Interviewer: The target is a heavy metal-responsive transcriptional regulator from Alphaproteobacteria, possibly a single domain of it.
Target sequence: MVPVMLISQIAKQTGVTKDAIRHYVNLGLLRPTPRRAGSRVYKDFSEQDSERLKWIIMGKSLGFTLSEIEHYLTMFMDNNLSREDAAEMFRAKLSEVEDRINQLQTIKARLTEKLETTYSE
Starting nanobody, numbered sequentially along the chain: EVQLVESGGGLVQAGGSLGLSCSASGLVDRISSMGWYRQAPGKQREFVARIYAFFGEEYADTVKGRFTISRDNAKNTVYLQMNSLKPEDTAVYYCSSFDRGFNEYWGQGTLVTVSS

This is the structural model for those sequences.
């Protein structure tokens, strides 16, 4: 089965905006096939493009930047991302999230102090 | 190259349960995800569920809470446990796989018939 979709169809299917999809095409993360129909050129998105987009969505949902996603997706596609590499990728991201939590706890304490000094009687 | 073989289809009464399995062979180390689609007579093939190698599981809204996808990595087999079956679940169920190059592979399908 090799269904093709217009940008509006893949956007609706995945919940991703058309602008984001265009951006991913420009980065080479999605590789739709051009098709001429009269005076217009359309981009036909395959089921492979949909699966790649799901990979991108899942990575972003875990806090990976698009640059990190591009890097790891390339390693994955080239068969250069082992199970151990993936574990290290997730451990590194977890460490970043833990650092961010610590930073936010510091900010919370400062805001609490500000409220106590400024808005307490 | 990956070859997929489904099994477990059959006739079941509404409200019943049925388990499907899909065994993968060939270059199975390159599999990135495995999942299930279904096609009822006269309808387009629709997504049911998928399990990813490094990520979690995904379900169609129409089957959430009733169907569970799981895998046995040692056997390179994915399972679809279908509970609380409805006549609307009647379809040919196809196993699907993507490899790391995002090439798509399909099984031959297994028929599930849910009678009232």
């Amino acid at each position: 089965m090799v269904p093709v979709m217009l940008i509006s169809q893949i956007a609706k299917q995945t919940g991703v905006t058309k602008d984001a999809i265009r951006h991913y095409v420009n980065l080479g993360l999605l590789r739709p096939t051009p098709r001429r129909a009269g005076s217009r050129v359309y981009k036909d998105f395959s089921e492979q493009d949909s699966e790649r987009l799901k990979w991108i969505i899942m990575g972003k949902s875990l806090g990976f930047t698009l640059s990190e996603i591009e890097h790891y997706l390339t390693m994955f596609m080239d068969n250069n991302l082992s199970r151990e590499d993936a574990a290290e990728m997730f451990r590194a991201k977890l460490s970043e999230v833990e650092d961010r939590i610590n930073q936010l706890q510091t900010i919370k304490a400062r805001l609490t102090e500000k409220l106590e000094t400024t808005y307490s009687e | 190259e990956v070859q997929l073989v489904e099994s477990g289809g059959g006739l079941v009464q509404a409200g019943g349960s049925l388990g499907l399995s899909c065994s993968a062979s060939g270059l199975v180390d390159r599999i990135s995800s495995m999942g299930w689609y279904r096609q009822a007579p006269g309808k387009q093939r629709e997504f049911v569920a998928r399990i990813y190698a490094f990520f979690g599981e995904e379900y169609a809204d129409t089957v959430k809470g009733r169907f569970t996808i799981s895998r046995d990595n040692a056997k390179n087999t994915v399972y679809l446990q279908m509970n609380s079956l409805k006549p609307e679940d009647t379809a040919v169920y196809y196993c699907s796989s993507f490899d790391r190059g995002f090439n798509e592979y399909w099984g031959q399908g297994t028929l599930v018939t849910v009678s009232s």
Structures and binding outcomes alike are computed here, the outcomes being estimated from predicted interface scores, and nothing has been measured.

Interviewer: The first variant puts tyrosine in place of Arg100 and arginine in place of Phe102, both in CDR3. I'm tempted to drop it. Would that mean missing a better binder?

Designer: No, drop it; binding is predicted to decline, so the starting design stays the baseline. The model can't place either version reliably on the target, so no contact explains the result. The edits swap a charge for a ring at 100 and a ring for a charge at 102, and the pair can't be separated.

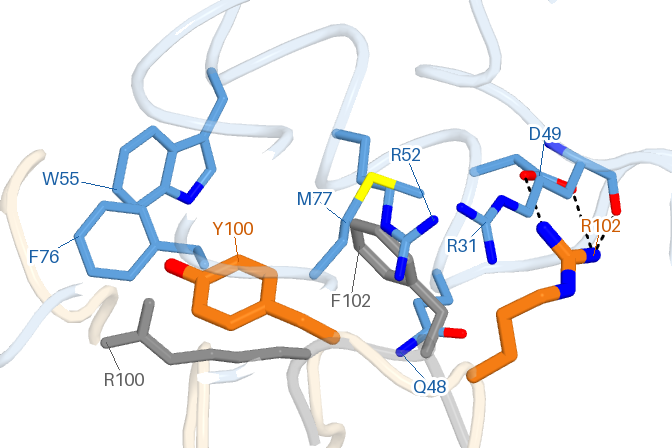
Binder edits tyrosine in place of Arg100 and arginine in place of Phe102 near target Arg52, Trp55, Phe76 and Met77, with old side chains gray, new ones orange, target residues blue, and the old binder laid onto the new pose. In every panel, a dashed line is a polar contact in that particular model; some don't hold up in repeat predictions, and the text doesn't count them.

Interviewer: Next, arginine in place of Tyr52 in CDR2, with lysine in place of Asn103 in CDR3. Is this variant expected to keep, gain or lose binding?

Designer: Likely to lose it, by the predictions, and the baseline stands. Both edits add positive charge, and the first also removes an aromatic ring. The binder's placement remains uncertain before and after, so the cause is open.

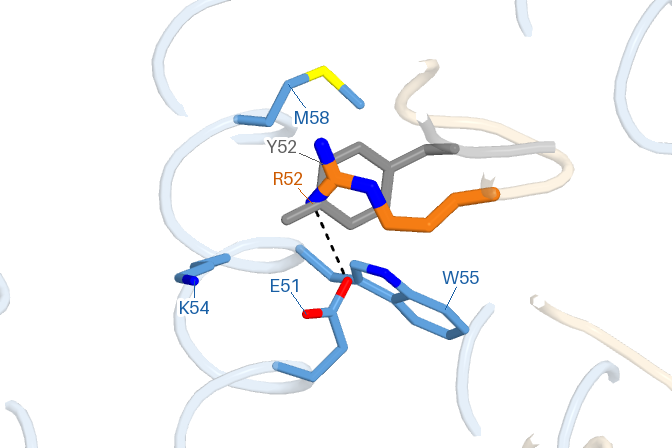
Arginine in place of the binder's Tyr52, with target residues Glu51, Lys54, Trp55 and Met58.

Interviewer: What about asparagine in place of Tyr52 together with leucine in place of Phe102? Is that an improvement over the baseline?

Designer: No, it's a predicted step backward, and neither edit is kept. Two aromatic side chains, one in CDR2 and one in CDR3, give way to a small polar one and a greasy but ringless one. Without a dependable pose, the loss can't be assigned to either.

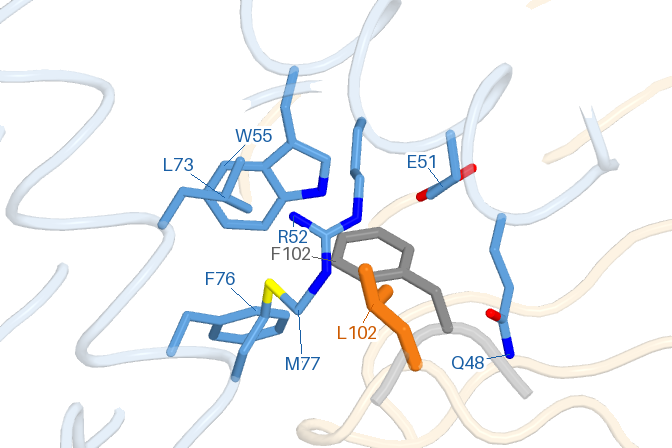
Leucine in place of the binder's Phe102, with target residues Glu51, Trp55, Leu73 and Met77.

Interviewer: Leucine in place of Phe102 returns, now with threonine in place of Ser33 in CDR1. How does this variant fare?

Designer: It fares worse in the predictions, so the baseline doesn't move. Threonine keeps serine's hydroxyl and adds a methyl group, a modest change. Leucine at 102 has now featured in two losing pairs, which is suggestive but not proof, and the contacts are again unresolved.

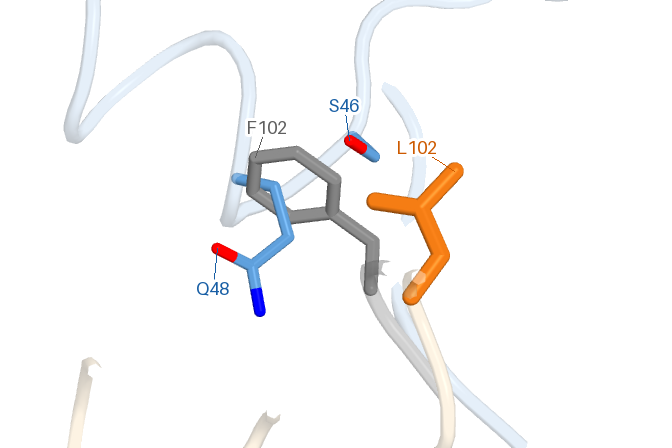
Leucine in place of the binder's Phe102, with target residues Ser46 and Gln48 and the old binder laid onto the new pose.

Interviewer: Now leucine in place of Ser32 in CDR1 and glutamine in place of Glu104 in CDR3. Should this variant be considered a downgrade?

Designer: No, essentially a lateral move, as modelled; the baseline is retained. One edit adds a greasy side chain and the other removes a negative charge. Their effects could be small or could cancel, and the uncertain pose doesn't say which.

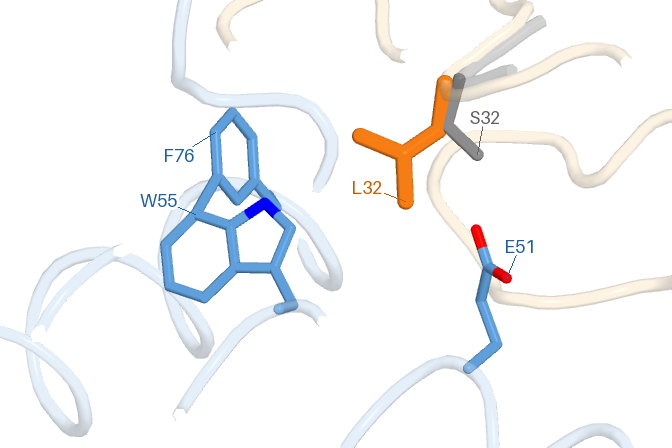
Leucine in place of the binder's Ser32, with target residues Glu51, Trp55 and Phe76.

Interviewer: Consider tryptophan in place of Tyr52 with isoleucine in place of Phe98, which is in CDR3. Would dropping it mean missing a better binder?

Designer: No, it can go; predicted binding declines. Position 52 keeps an aromatic ring, though a larger one without tyrosine's hydroxyl, while position 98 loses its ring. No reliable contacts are available to weigh one against the other.

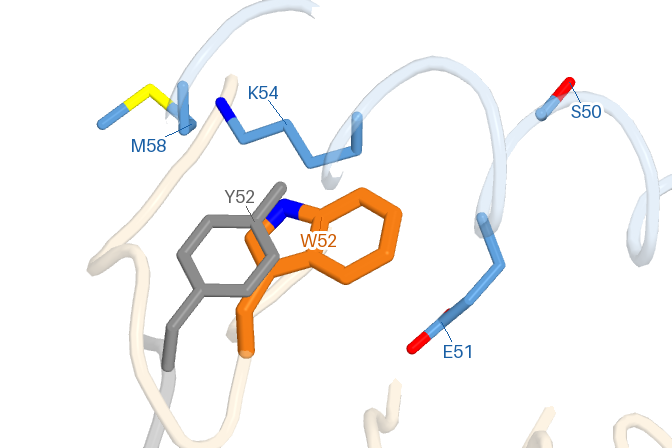
Tryptophan in place of the binder's Tyr52, with target residues Ser50, Glu51, Lys54 and Met58.

Interviewer: Then phenylalanine in place of Gly56 in CDR2, and asparagine in place of Phe98. Is binding expected to be kept, gained or lost?

Designer: Lost, according to the predictions, and the baseline is unchanged. A ring appears at 56 where there was no side chain, while one disappears at 98. The pose is too uncertain to show whether the first edit helps and the second hurts.

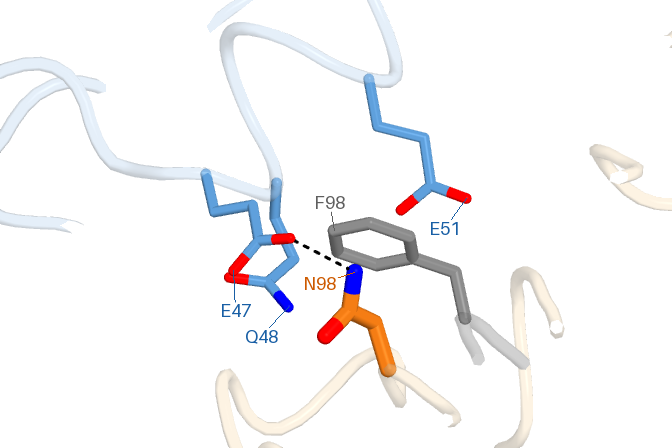
Asparagine in place of the binder's Phe98, with target residues Glu47, Gln48 and Glu51.

Interviewer: Arginine in place of Ser33 and tyrosine in place of Phe102: is this variant an improvement?

Designer: No, the prediction is a step backward. Tyrosine is the gentlest change yet at 102, keeping the ring and adding a hydroxyl, whereas arginine at 33 is long and charged. Either could be responsible, and the unsettled pose offers no help.

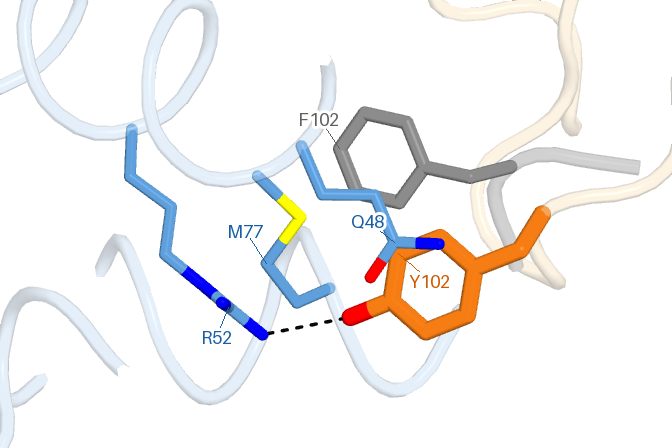
Tyrosine in place of the binder's Phe102, with target residues Gln48, Arg52 and Met77 and the old binder laid onto the new pose.

Interviewer: How does phenylalanine in place of Tyr52, combined with valine in place of Phe98, compare with the baseline?

Designer: It is expected to fare worse, so both original residues stay. Position 52 loses only a hydroxyl; position 98 loses a whole ring. Once more, the contacts can't be read with any confidence.

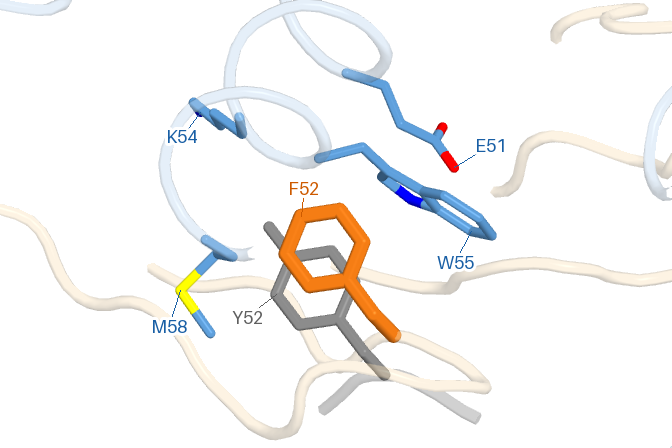
Phenylalanine in place of the binder's Tyr52, with target residues Glu51, Lys54, Trp55 and Met58.

Interviewer: Phenylalanine in place of Tyr52 again, this time with asparagine in place of Phe55, also in CDR2. A downgrade, or not?

Designer: Yes, a downgrade as predicted. Phenylalanine at 52 has now lost with two different partners, though each partner also removed an aromatic residue. The model gives no trustworthy contact at either position.

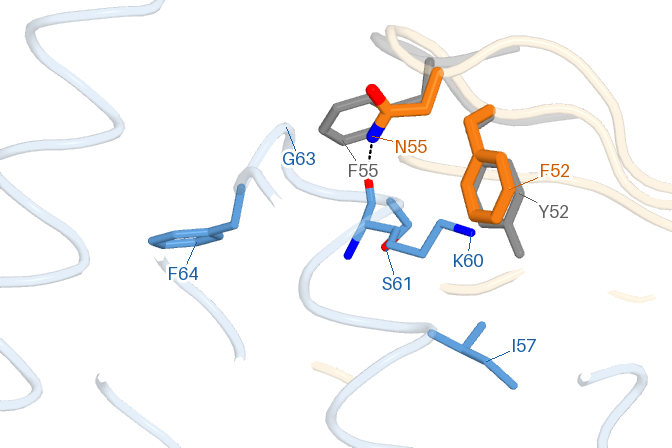
Phenylalanine in place of the binder's Tyr52 and asparagine in place of Phe55, with target residues Ile57, Ser61 and Phe64 and the old binder laid onto the new pose.

Interviewer: Leucine goes in at two places, in place of Phe55 and in place of Phe98. Is this one safe to drop?

Designer: Yes, drop it; the predicted binding is weaker. Both positions stay hydrophobic but lose their rings. That hints that greasiness alone may not be enough, although the pose remains undefined.

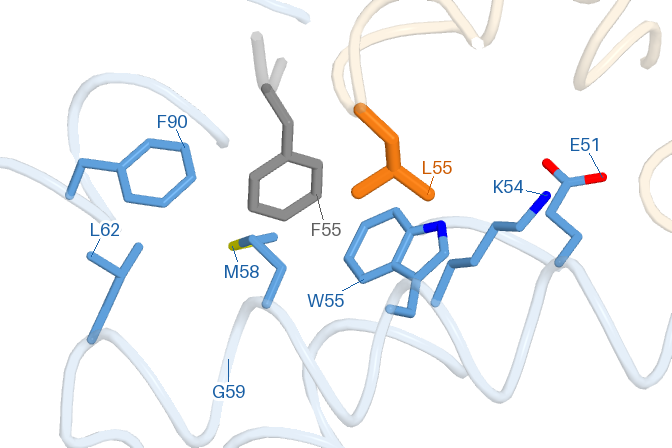
Leucine in place of the binder's Phe55, with target residues Trp55, Met58, Leu62 and Phe90.

Interviewer: Histidine in place of Phe98 and leucine in place of Phe102 change two CDR3 aromatics at once. Keep, gain or lose?

Designer: Likely to lose binding, on the predictions, leaving the starting design as the baseline. Histidine is aromatic but far more polar than phenylalanine. The effects can't be split, and the contacts are still unclear.

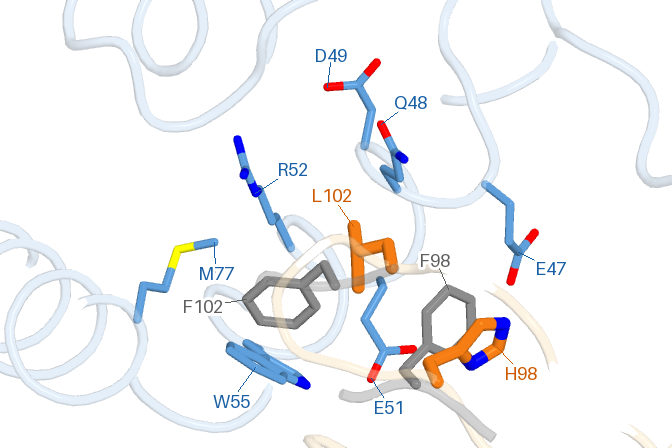
Histidine in place of the binder's Phe98 and leucine in place of Phe102, with target residues Glu47, Glu51, Trp55 and Met77.

Interviewer: Phenylalanine in place of Gly56 comes back, paired with tryptophan in place of Glu58 nearby in CDR2. Is the variant an improvement?

Designer: Yes, a large one by prediction, and both edits are carried forward. The pose also becomes confident: Phe56 nestles against the target's Met58 and Leu62, and Trp58 lies against Lys54 and Ile57. The likely reason is that two big hydrophobic side chains now cover greasy target surface. Since phenylalanine at 56 lost earlier beside asparagine at 98, its partner evidently matters.

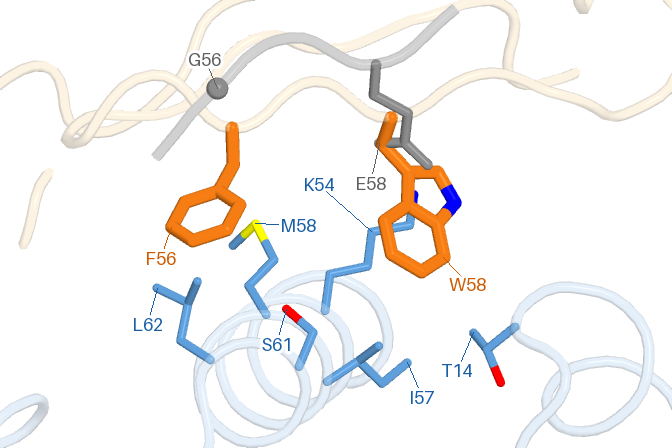
Phenylalanine in place of the binder's Gly56 and tryptophan in place of Glu58, with target residues Lys54, Ile57, Met58 and Leu62.

Interviewer: On that new baseline, tryptophan replaces Ser32 and asparagine replaces Glu104. How does it fare?

Designer: Worse, in the predictions, so neither edit is kept. Ser32 touches the target's Phe76; Trp32 keeps that contact, reaches Trp55 and Met58, and hydrogen-bonds to Glu51. Asn104 removes a negative charge near the target's Glu47 but makes no lasting contact. Meanwhile Tyr52 loses Trp55, and Ala53 and Phe54 lose Phe76, although Phe102 gains Leu73. Perhaps the bulky tryptophan crowds out its neighbours' contacts.

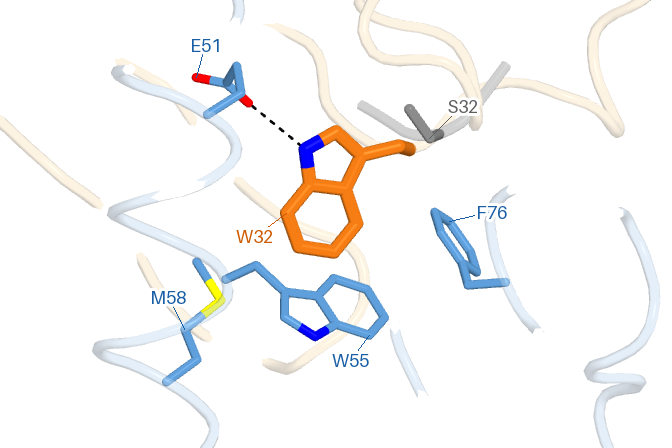
Tryptophan in place of the binder's Ser32, with target residues Glu51, Trp55, Met58 and Phe76.

Interviewer: Next are tyrosine in place of Phe56 and tyrosine in place of Arg100. Is this a downgrade from the baseline?

Designer: No, a predicted upgrade, and both edits become part of the baseline. Tyr56 keeps Met58 and gains a hydrogen bond to Ser61, but gives up Leu62. Arg100 hydrogen-bonds to Asn79 and the backbone of Phe76, and rests against Phe76 and Met77; Tyr100 instead spreads across Trp55, Phe76, Leu81, Ser82, Arg83 and Ala86. That broader aromatic contact plausibly helps, though the pair hides each edit's share.

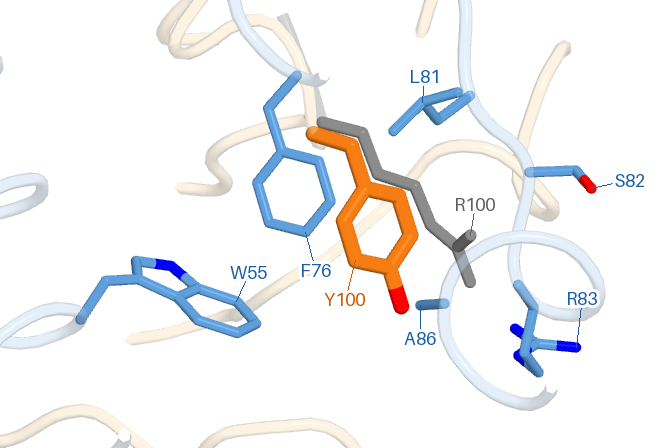
Tyrosine in place of the binder's Arg100, with target residues Trp55, Phe76, Leu81, Arg83 and Ala86 and the old binder laid onto the new pose.

Interviewer: Suppose asparagine replaces Tyr52 and arginine replaces Tyr100. Would we miss a better binder by dropping this variant?

Designer: No, drop it; binding is predicted to fall sharply. In the baseline, Tyr52 hydrogen-bonds to the target's Glu51 and sits against Glu51, Trp55 and Met58, while Tyr100 has the broad contact just described. With both tyrosines gone, the model no longer settles on a binding position. Losing two aromatic anchors at once probably explains the size of the drop, but not which matters more.

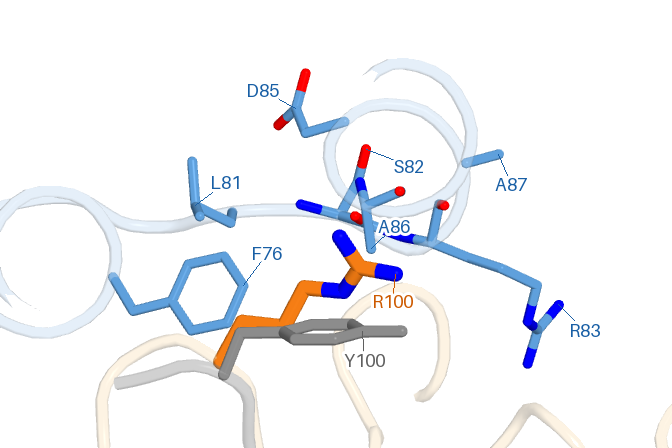
Arginine in place of the binder's Tyr100, with target residues Phe76, Leu81, Arg83 and Ala86 and the variant laid onto the earlier design's pose.

Interviewer: Asparagine in place of Tyr52 is now tried with phenylalanine in place of Tyr56. Should we expect binding to be kept, gained or lost?

Designer: Likely kept, at about the same predicted level, so the baseline stays put. Asn52 retains only a faint contact with Met58, losing Glu51 and Trp55. Phe56 trades the Ser61 hydrogen bond for Leu62, and Trp58 loses Ile57. A benefit at 56 may be offsetting a cost at 52, but this pair can't confirm it.

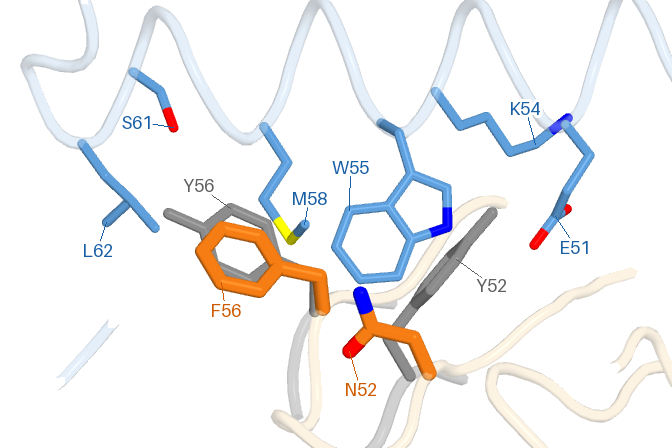
Asparagine in place of the binder's Tyr52 and phenylalanine in place of Tyr56, with target residues Glu51, Trp55, Met58, Ser61 and Leu62.

Interviewer: And phenylalanine in place of Tyr56 with glutamine in place of Glu104: an improvement over the baseline?

Designer: Yes, predicted to be an improvement, and both edits are adopted. Phe56 again gives up Ser61 and regains Leu62 beside Met58. Position 104 makes only slight contact either way, with Glu47 before and with Glu47 and Gln48 after. Removing a negative charge near Glu47 may help, as may the greasier side chain at 56. Arg71 also no longer sits close to the target's like-charged Arg83.

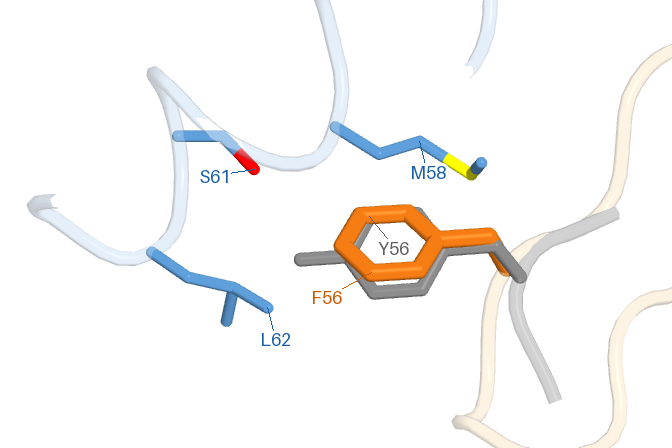
Phenylalanine in place of the binder's Tyr56, with target residues Met58, Ser61 and Leu62.

Interviewer: Which design ends up best overall?

Designer: This last variant, predicted to bind far better than the start. It carries phenylalanine at 56, tryptophan at 58, tyrosine at 100 and glutamine at 104.
Final nanobody: EVQLVESGGGLVQAGGSLGLSCSASGLVDRISSMGWYRQAPGKQREFVARIYAFFFEWYADTVKGRFTISRDNAKNTVYLQMNSLKPEDTAVYYCSSFDYGFNQYWGQGTLVTVSS

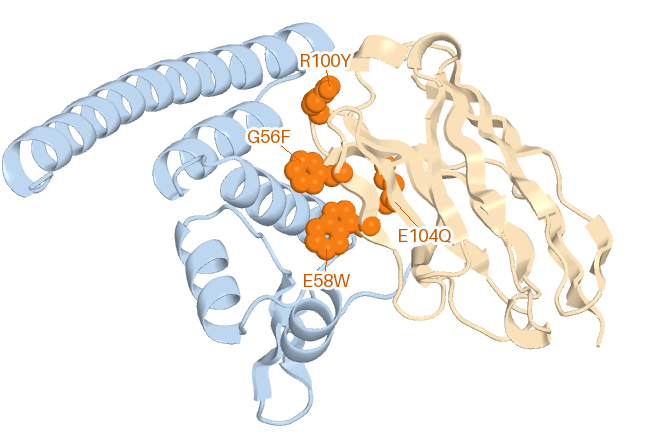
The whole final complex, with the target pale blue, the binder pale orange, and the side chains that differ from the start shown as orange spheres.

Interviewer: What, then, does this target want from a binder?

Designer: The predictions favor aromatic side chains over its greasy helical surface. In CDR2, that means phenylalanine at 56 against Met58 and Leu62, and tryptophan at 58 against Lys54 and Ile57. Tyrosine at 52 is worth keeping for Glu51, Trp55 and Met58: no replacement there improved the prediction, though asparagine held level beside phenylalanine at 56.

In CDR3, tyrosine at 100 suits the patch from Trp55 to Ala86. Phenylalanine at 98 meets Glu47, Gln48 and Glu51, and phenylalanine at 102 meets Glu51, Arg52, Trp55, Leu73 and Met77. Every substitution at those two positions came out worse, but always alongside another edit. Phe55 also looks best left alone, though the final contacts don't show why.

Polar contacts centre on Glu51, which Ser33 and Tyr52 hydrogen-bond and Arg50 meets in a salt bridge. Serine at 33 is therefore a sensible default; threonine and arginine both lost there, again in pairs.

The things to avoid are stripping rings from the core, putting a bulky tryptophan at 32, and, more tentatively, placing negative charge at 104 near Glu47. Most edits came in pairs, so these are leanings of the predictions, and only experiments can show whether the design binds.